Q: The target is an anti-sigma factor antagonist from Streptomyces: MTTHEGVPVVRLHGDLDEENVHDLDRLLAAAAAEGSTRTVVDLSRAHFVDSSVLHALLDAHAAHERAGAVLVLAGPLHVPVRRLFEVTGTAPAFRMADSLEAAITW

The starting antibody Fv, numbered sequentially along each chain, is: VH: QVELVQSGAEVKKPGESLKISCKGSGYGFTSHAIGWVRQAPGKGLEWMGEIEMFLDHTEYSPSFQGQVTISADKSISTAYLQWSSLKASDTAMYYCARIGESPTSYEYWGQGTLVTVSS VL: DIALTQPASVSGSPGQSITISCTGTSSDVGRFYIDSWYQQHPGKAPKLMIYEVSERPSGVSNRFSGSKSGNTASLTISGLQAEDEADYYCSSEVSDKATIVFGGGTKLTVL

The two are predicted to dock like this:
Amino acid sequence: MTTHEGVPVVRLHGDLDEENVHDLDRLLAAAAAEGSTRTVVDLSRAHFVDSSVLHALLDAHAAHERAGAVLVLAGPLHVPVRRLFEVTGTAPAFRMADSLEAAITW
Amino acid sequence: QVELVQSGAEVKKPGESLKISCKGSGYGFTSHAIGWVRQAPGKGLEWMGEIEMFLDHTEYSPSFQGQVTISADKSISTAYLQWSSLKASDTAMYYCARIGESPTSYEYWGQGTLVTVSS
Amino acid sequence: DIALTQPASVSGSPGQSITISCTGTSSDVGRFYIDSWYQQHPGKAPKLMIYEVSERPSGVSNRFSGSKSGNTASLTISGLQAEDEADYYCSSEVSDKATIVFGGGTKLTVL
């Protein structure tokens, strides 16, 4: 996790599955607790996301909303990841930006 | 509309410094990463590294780490590739390229800059 | 080191289909995500033909198709034409390094 002008940025790489969920949960909970108005999750280097990671992202979205903040997912997305959001019907639940810059400046 | 225009060919001697440029137009310059790709005469493509301009973050191929510097001047929409001390083995065509819809695929390419290093 | 292995050359006659393979055969640096194919004519910059394994950029003929099985990606060119004679490179992101690698290239000759 890095910070750009007060915005926490979590960059994800490779195949993301159950083995990554604990670390991801900790990072997203820490970002929500910092009192930032915005957290960015950069998915542009993720090649695969499974249902357990998707649930972690949904939980983080809800936690940010309860804290009066926003969670923004940054693309562009690789096809398998985009397909996951489409097939599960979860894309409308998230704030999605087409670039890291657009997500950070949401 | 997206266009990458590179600086002209260079003829240099070993030990000299060099900085070549890649000017982007037709898009928001900081919105997409710029990569540098080397092609030695008669050889294949080699990825050298890339710069993400919004965060000023650079990634280098292990083969080129410490051998070149990648940078940008956002005020003039220009990326740079720079050597402090050229070697004859640096003789190559150098391309800049911008990612497209995929973060790992280069859709737009500059015309190339031929660098010749010989004594 | 990191290797995306392509055949050095392939050839075909006009109208035939040909396939160029790209395999991640050695990795001290993590997993390959082979997703892209580039065409390069002599003296020209590379042109992106396939991204995301099987997607075509706007303006690329549907004679070009991509697929992947395991650690091998394939570029298939159907209805081969003289202008398809060029060098072809695959590329991949390599995990854990956030880096890109190109294959060694394949020269396609149209007979």
């Amino acid at each position: 996790m890095t910070t750009h002008e007060g915005v926490p940025v979590v960059r994800l790489h490779g195949d993301l599955d159950e083995e990554n969920v604990h670390d991801l949960d900790r990072l997203l909970a820490a970002a929500a607790a910092e009192g930032s108005t915005r957290t960015v999750v950069d998915l542009s280097r993720a090649h695969f996301v499974d249902s357990s990671v998707l649930h972690a992202l949904l939980d983080a979205h809800a936690a940010h909303e309860r804290a009066g903040a926003v969670l923004v997912l940054a693309g562009p997305l690789h096809v398998p990841v985009r397909r996951l959001f489409e097939v599960t019907g979860t894309a409308p639940a998230f704030r999605m930006a087409d670039s890291l810059e657009a997500a950070i400046t949401w | 509309q997206v266009e990458l225009v590179q600086s002209g060919a260079e003829v240099k001697k070993p030990g000299e410094s060099l900085k070549i440029s890649c000017k982007g137009s037709g898009y928001g310059f900081t919105s997409h990463a710029i990569g540098w790709v080397r092609q030695a005469p008669g050889k294949g493509l080699e990825w050298m590294g890339e710069i993400e301009m919004f965060l000023d973050h650079t990634e280098y191929s292990p083969s080129f780490q410490g051998q070149v510097t990648i940078s940008a001047d956002k005020s003039i929409s220009t990326a740079y590739l720079q050597w402090s001390s050229l070697k004859a083995s640096d003789t190559a065509m150098y391309y800049c390229a911008r990612i497209g819809e995929s973060p790992t695929s280069y859709e737009y390419w500059g015309q190339g800059t031929l660098v010749t290093v010989s004594s | 080191d990191i290797a995306l292995t392509q055949p050095a050359s392939v050839s075909g006659s006009p109208g035939q289909s040909i396939t160029i393979s790209c395999t991640g055969t050695s990795s001290d640096v993590g997993r390959f995500y082979i997703d892209s194919w580039y065409q390069q004519h002599p003296g020209k910059a590379p042109k992106l033909m396939i991204y995301e394994v099987s997607e075509r950029p706007s303006g690329v003929s549907n004679r070009f198709s991509g697929s992947k099985s395991g650690n091998t990606a394939s570029l298939t060119i159907s209805g081969l034409q003289a202008e398809d004679e060029a060098d072809y490179y695959c590329s991949s992101e390599v995990s854990d390094k956030a880096t890109i690698v190109f294959g060694g290239g394949t020269k396609l000759t149209v007979l």

A: All structures and binding effects discussed here are computed, not measured.

Q: Is Y to L at position 33 of VL likely to strengthen binding?

A: No, it is predicted to weaken it. In CDR-L1, Y33 hydrogen-bonds to target D15 and rests against target D15 and H47. Leucine has neither the hydroxyl nor the flat ring, which may explain the loss, though the variant has no reliable pose to confirm this.

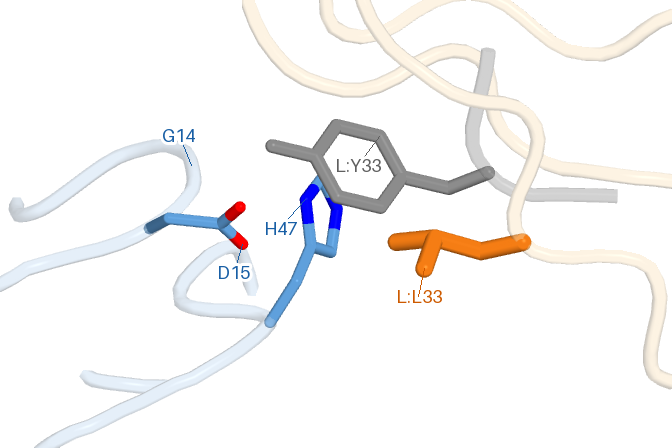
Y to L at VL position 33, with the old side chain gray, the new one orange and target G14, D15 and H47 blue. Only one of the repeated predictions is pictured each time, with dashes for its possible hydrogen bonds; the text goes by what most predictions agree on, which may be fewer bonds.

Q: So if I introduce Y to Q at position 33 of VL instead, does binding go down?

A: Yes, predicted binding drops. Glutamine can form hydrogen bonds, so polarity alone seems a poor replacement for tyrosine's ring against target D15 and H47. Its own placement is uncertain.

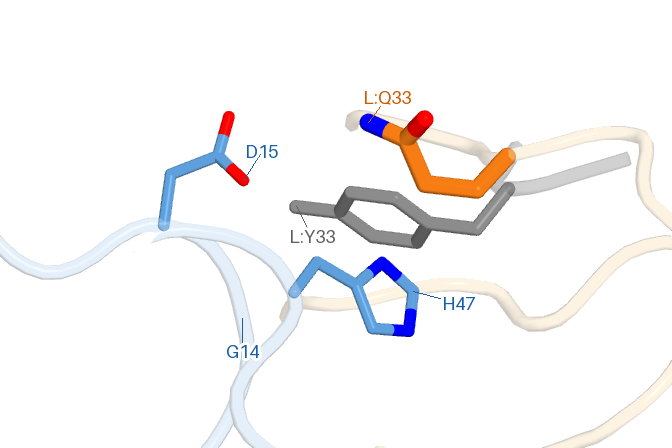
Y to Q at VL position 33, with target G14, D15 and H47.

Q: Suppose I introduce E to R at position 55 of VL. What happens to binding?

A: Predicted binding decreases sharply. This CDR-L2 glutamate has no consistent contact with the target, and the arginine cannot be placed with confidence. The substitution reverses a charge, but the contacts do not explain the loss.

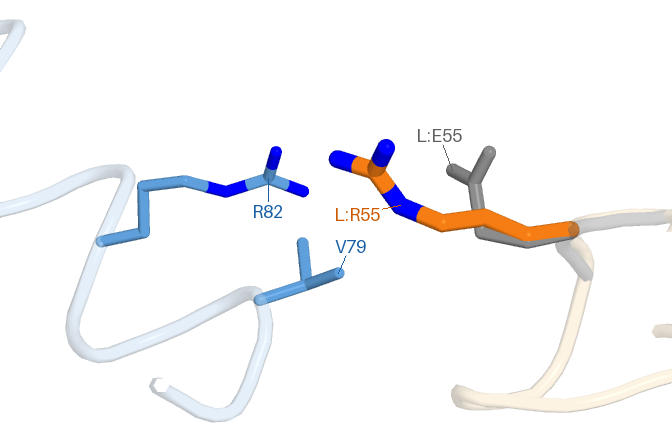
E to R at VL position 55, overlaid on the earlier design's pose, with target V79 and R82.

Q: Could you say whether L to M at position 55 of VH is favourable?

A: It is predicted to be neutral. This CDR-H2 leucine lies against target H4 and L100. The longer, more flexible methionine keeps both contacts and also reaches target I104, without a clear benefit. The starting Fv remains the best design so far.

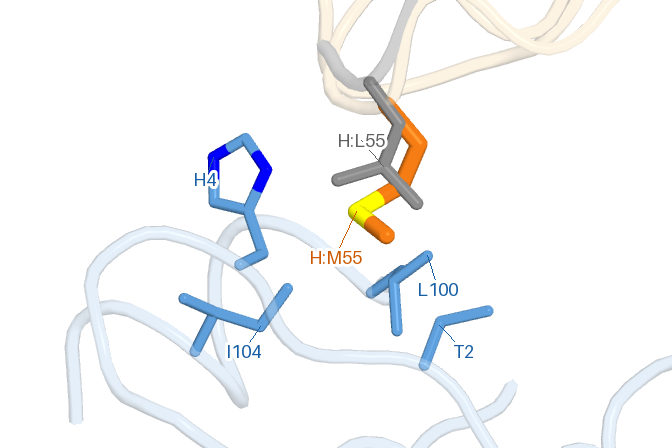
L to M at VH position 55, with target T2, H4, L100 and I104.

Q: Are L to I at position 55 of VH and A to P at position 98 of VL together likely to strengthen binding?

A: Yes, the predicted gain is large, and this becomes the best design so far. VH I55 meets target H4 and L100, as leucine does. In CDR-L3, A98 grazes target H13 and R45, while P98 grazes only R45. Elsewhere, VH E52 gains a salt bridge to target R11. Branched isoleucine and rigid proline may settle their loops into a better fit, but neither can be credited alone.

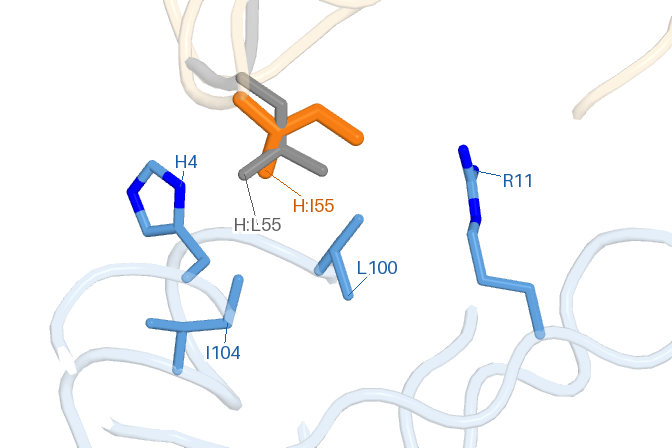
L to I at VH position 55, with target H4, R11, L100 and I104.

Q: If I add M to P at position 53 of VH, does binding go down?

A: No, predicted binding goes up, and the proline is carried forward. Neither residue holds a lasting contact with the target, so contacts do not account for the gain. Proline restricts the backbone and might steady CDR-H2 next to VH F54 and I55.

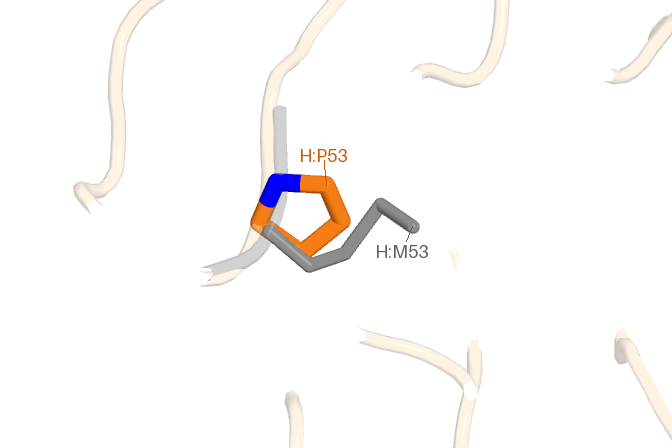
M to P at VH position 53, with no target residue near enough to be drawn.

Q: Next I introduce E to D at position 93 of VL. What happens to binding?

A: Modelled binding increases, and D93 joins the best design so far. Both acids form a salt bridge with target R45, and both touch and hydrogen-bond to target H47. Aspartate adds a hydrogen bond to target H13, as does the backbone of VL V94, and VH E52 no longer sits close to the like-charged target D42. The shorter side chain probably lets CDR-L3 fit better while keeping its charge.

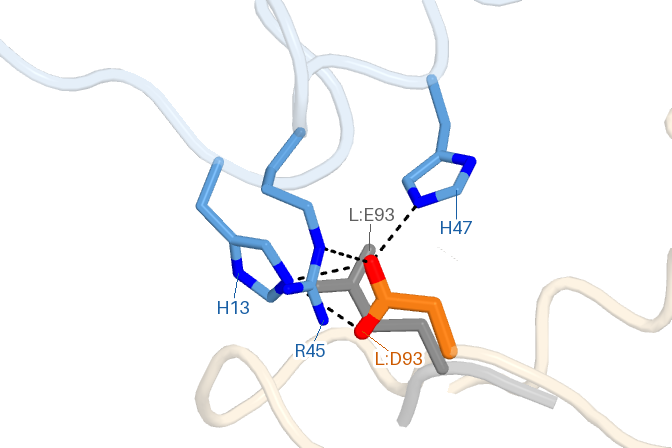
E to D at VL position 93, with target H13, R45 and H47.

Q: Is F to H at position 54 of VH a favourable change?

A: No, it is predicted to be strongly unfavourable. The phenylalanine contacts target H4, E101, I104 and T105, whereas histidine retains only E101. VH E52 also comes close to target D42 again. A smaller, more polar ring seems unable to cover this largely helical patch.

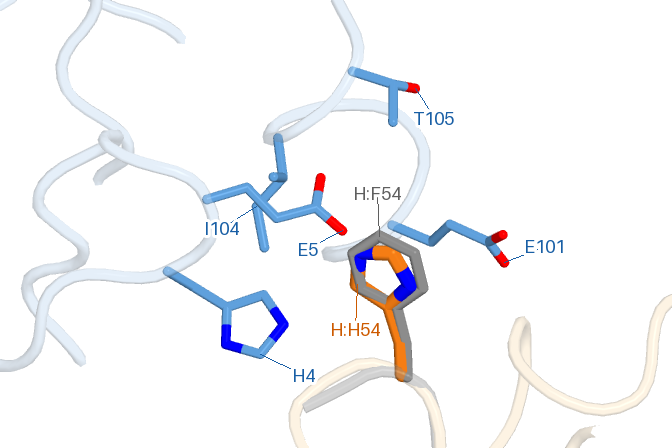
F to H at VH position 54, with target H4, E5, E101, I104 and T105.

Q: Is I to D at position 55 of VH likely to strengthen binding?

A: No, it is expected to weaken it greatly. Aspartate still touches target H4 but loses target L100. It forms a salt bridge with target R11, which VH H57 now also touches, but VH E52 loses its own bridge to that arginine and VH F54 loses target T105. In effect, one salt bridge replaces another, while useful hydrophobic packing appears to be lost.

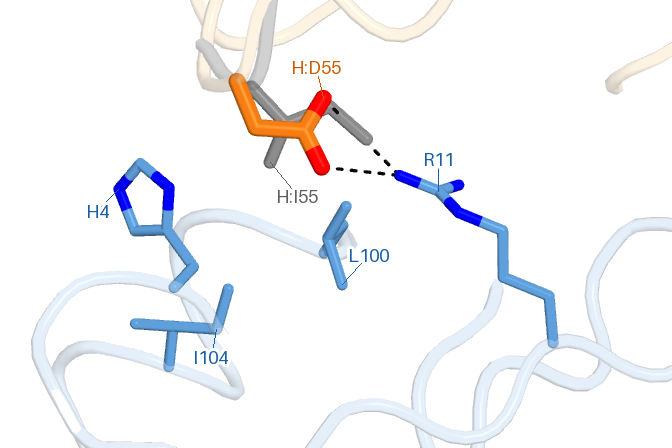
I to D at VH position 55, with target H4, R11, L100 and I104.

Q: So if I introduce P to R at position 98 of VL, does binding go down?

A: No, predicted binding holds steady, and proline stays. In the best design so far, VL P98 rests on target H13. Arginine instead forms a salt bridge with target D42, hydrogen-bonds to target S44 and, through its backbone, to target R45. It also lies against target R11 and R45, which share its positive charge. VL D93, V94 and S95 lose their hydrogen bonds to target H13, although S95 gains others to the backbone of target G14 and R45. The gains and losses seem to cancel.

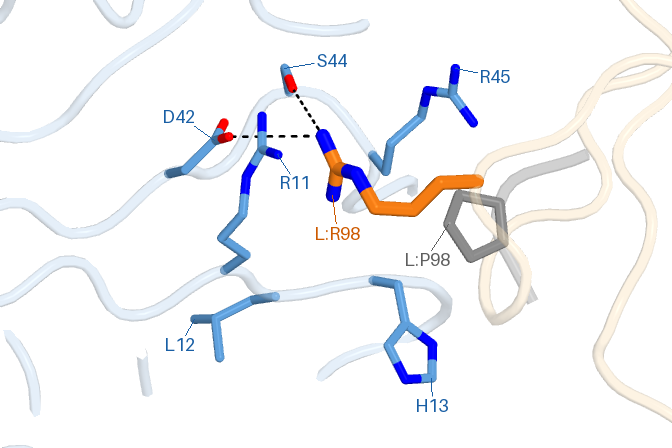
P to R at VL position 98, with target R11, L12, H13, D42, S44 and R45.

Q: Suppose I introduce D to T at position 93 of VL. What happens?

A: Predicted binding falls steeply. Threonine keeps the hydrogen bond to target H47, but without a charge it cannot form the salt bridge to target R45. Target H13 also loses its contacts with VL positions 93, 94 and 98, and VH E52 again approaches target D42. This suggests that the aspartate anchors much of CDR-L3.

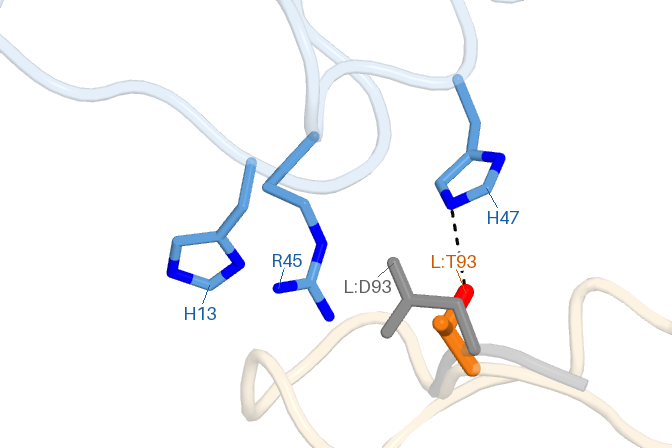
D to T at VL position 93, with target H13, R45 and H47.

Q: Would P to L at position 98 of VL be favourable for binding?

A: No, the prediction is unfavourable. Leucine leaves target H13 for target R45, touching it and making a backbone hydrogen bond. As in the arginine variant, VL S95 gains bonds to the target backbone while VL D93 and V94 lose theirs to target H13. Here, though, VH E50 also loses its salt bridge to target R45, and no new bridge compensates, which may explain the difference.

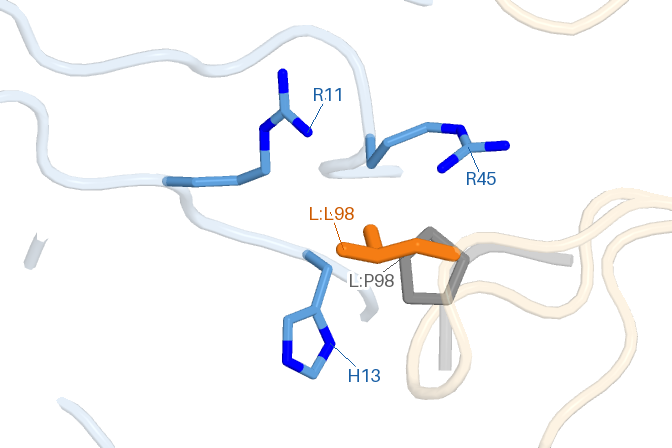
P to L at VL position 98, with target R11, H13 and R45.

Q: Is K to S at position 97 of VL likely to strengthen binding?

A: No, the computed effect is about neutral, so lysine stays. Both residues only brush target H13, which suggests that lysine's length and charge contribute little here.

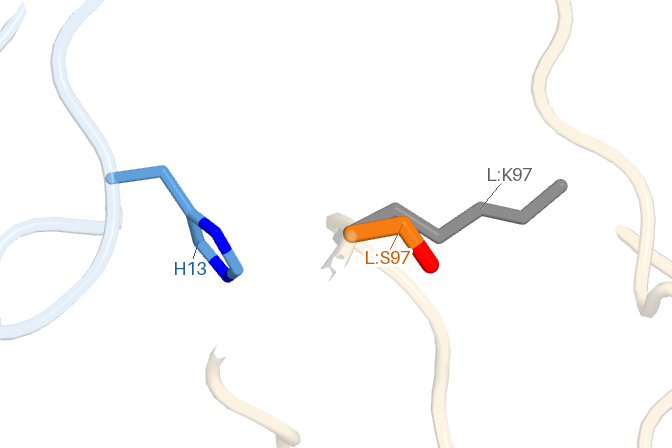
K to S at VL position 97, with target H13.

Q: If I combine P to N at position 103 of VH with P to L at position 98 of VL, does binding go down?

A: Yes, predicted binding drops a long way. In CDR-H3, P103 nestles against target S44, P76 and H78, while asparagine only skims P76. VH T104 also loses target R45 and H78. VL L98 touches target R11, H13 and R45, but VL D93 loses its bond to that histidine. The leucine alone is less harmful, so the asparagine probably adds to the damage by loosening CDR-H3 packing.

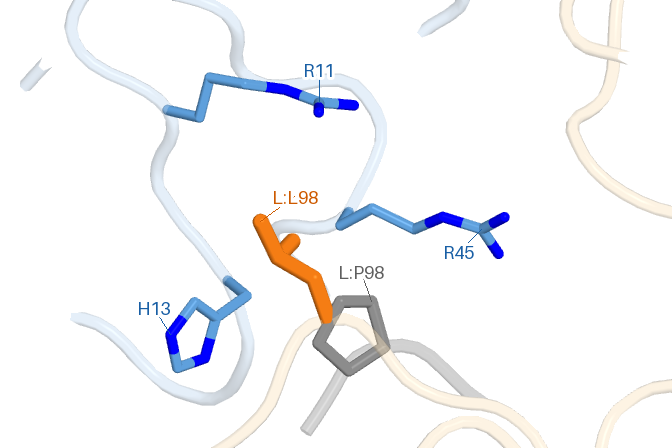
P to L at VL position 98 in the paired variant, with target R11, H13 and R45.

Q: Could you say whether F to Y at position 54 of VH, together with Y to N at position 33 of VL, is favourable?

A: The pair is predicted to be highly unfavourable. VH Y54 keeps the same partners as phenylalanine. VL N33 retains only target H47, losing tyrosine's packing against target G14 and D15 and its hydrogen bonds to that aspartate's side chain and backbone. CDR-L3 also loses its hydrogen bonds to target H13. The contacts and earlier variants point toward VL position 33, but neither substitution appears alone.

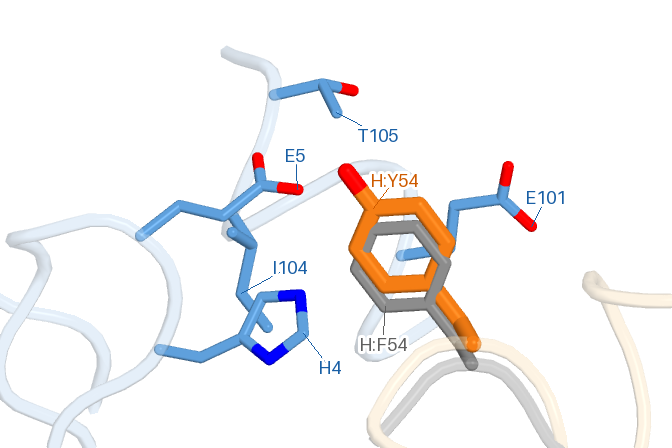
F to Y at VH position 54, with target H4, E5, E101, I104 and T105.

Q: Which design is best overall?

A: It carries M to P at position 53 and L to I at position 55 in VH, with E to D at position 93 and A to P at position 98 in VL. Its predicted binding is far better than that of the starting Fv, and its interface is modelled with confidence.

Its sequence is: VH: QVELVQSGAEVKKPGESLKISCKGSGYGFTSHAIGWVRQAPGKGLEWMGEIEPFIDHTEYSPSFQGQVTISADKSISTAYLQWSSLKASDTAMYYCARIGESPTSYEYWGQGTLVTVSS VL: DIALTQPASVSGSPGQSITISCTGTSSDVGRFYIDSWYQQHPGKAPKLMIYEVSERPSGVSNRFSGSKSGNTASLTISGLQAEDEADYYCSSDVSDKPTIVFGGGTKLTVL

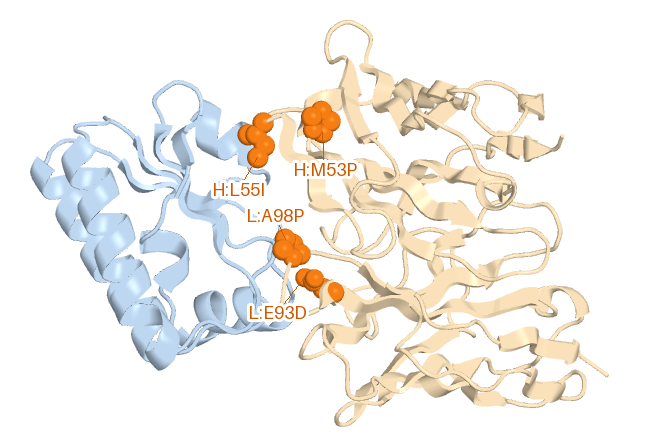
The final complex, with the target pale blue, the binder pale orange and side chains that differ from the start as orange spheres.

Q: What does this target want from a binder?

A: The predictions favour hydrophobic cover over target H4, L100 and I104, with phenylalanine at VH 54 and a nonpolar side chain such as isoleucine at VH 55. On the target's loops, they favour tyrosine at VL 33 against D15 and H47, and a short acid at VL 93 against H13, R45 and H47. Proline suits VH 53, VH 103 and VL 98, perhaps by holding loop shape, although arginine does about as well at VL 98.

Polar contacts complete the modelled interface, though no variant substitutes these residues. VH E50, VH E52 and VL R31 form salt bridges with target R45, R11 and D15, respectively. VH T30 and S31 hydrogen-bond to target E101, and VL E52 to target H78 and V79.

The predictions argue against histidine at VH 54, aspartate at VH 55, smaller residues at VL 33, arginine at VL 55, threonine at VL 93, leucine at VL 98 and probably asparagine at VH 103. They favour new contacts that leave the existing packing and salt bridges intact.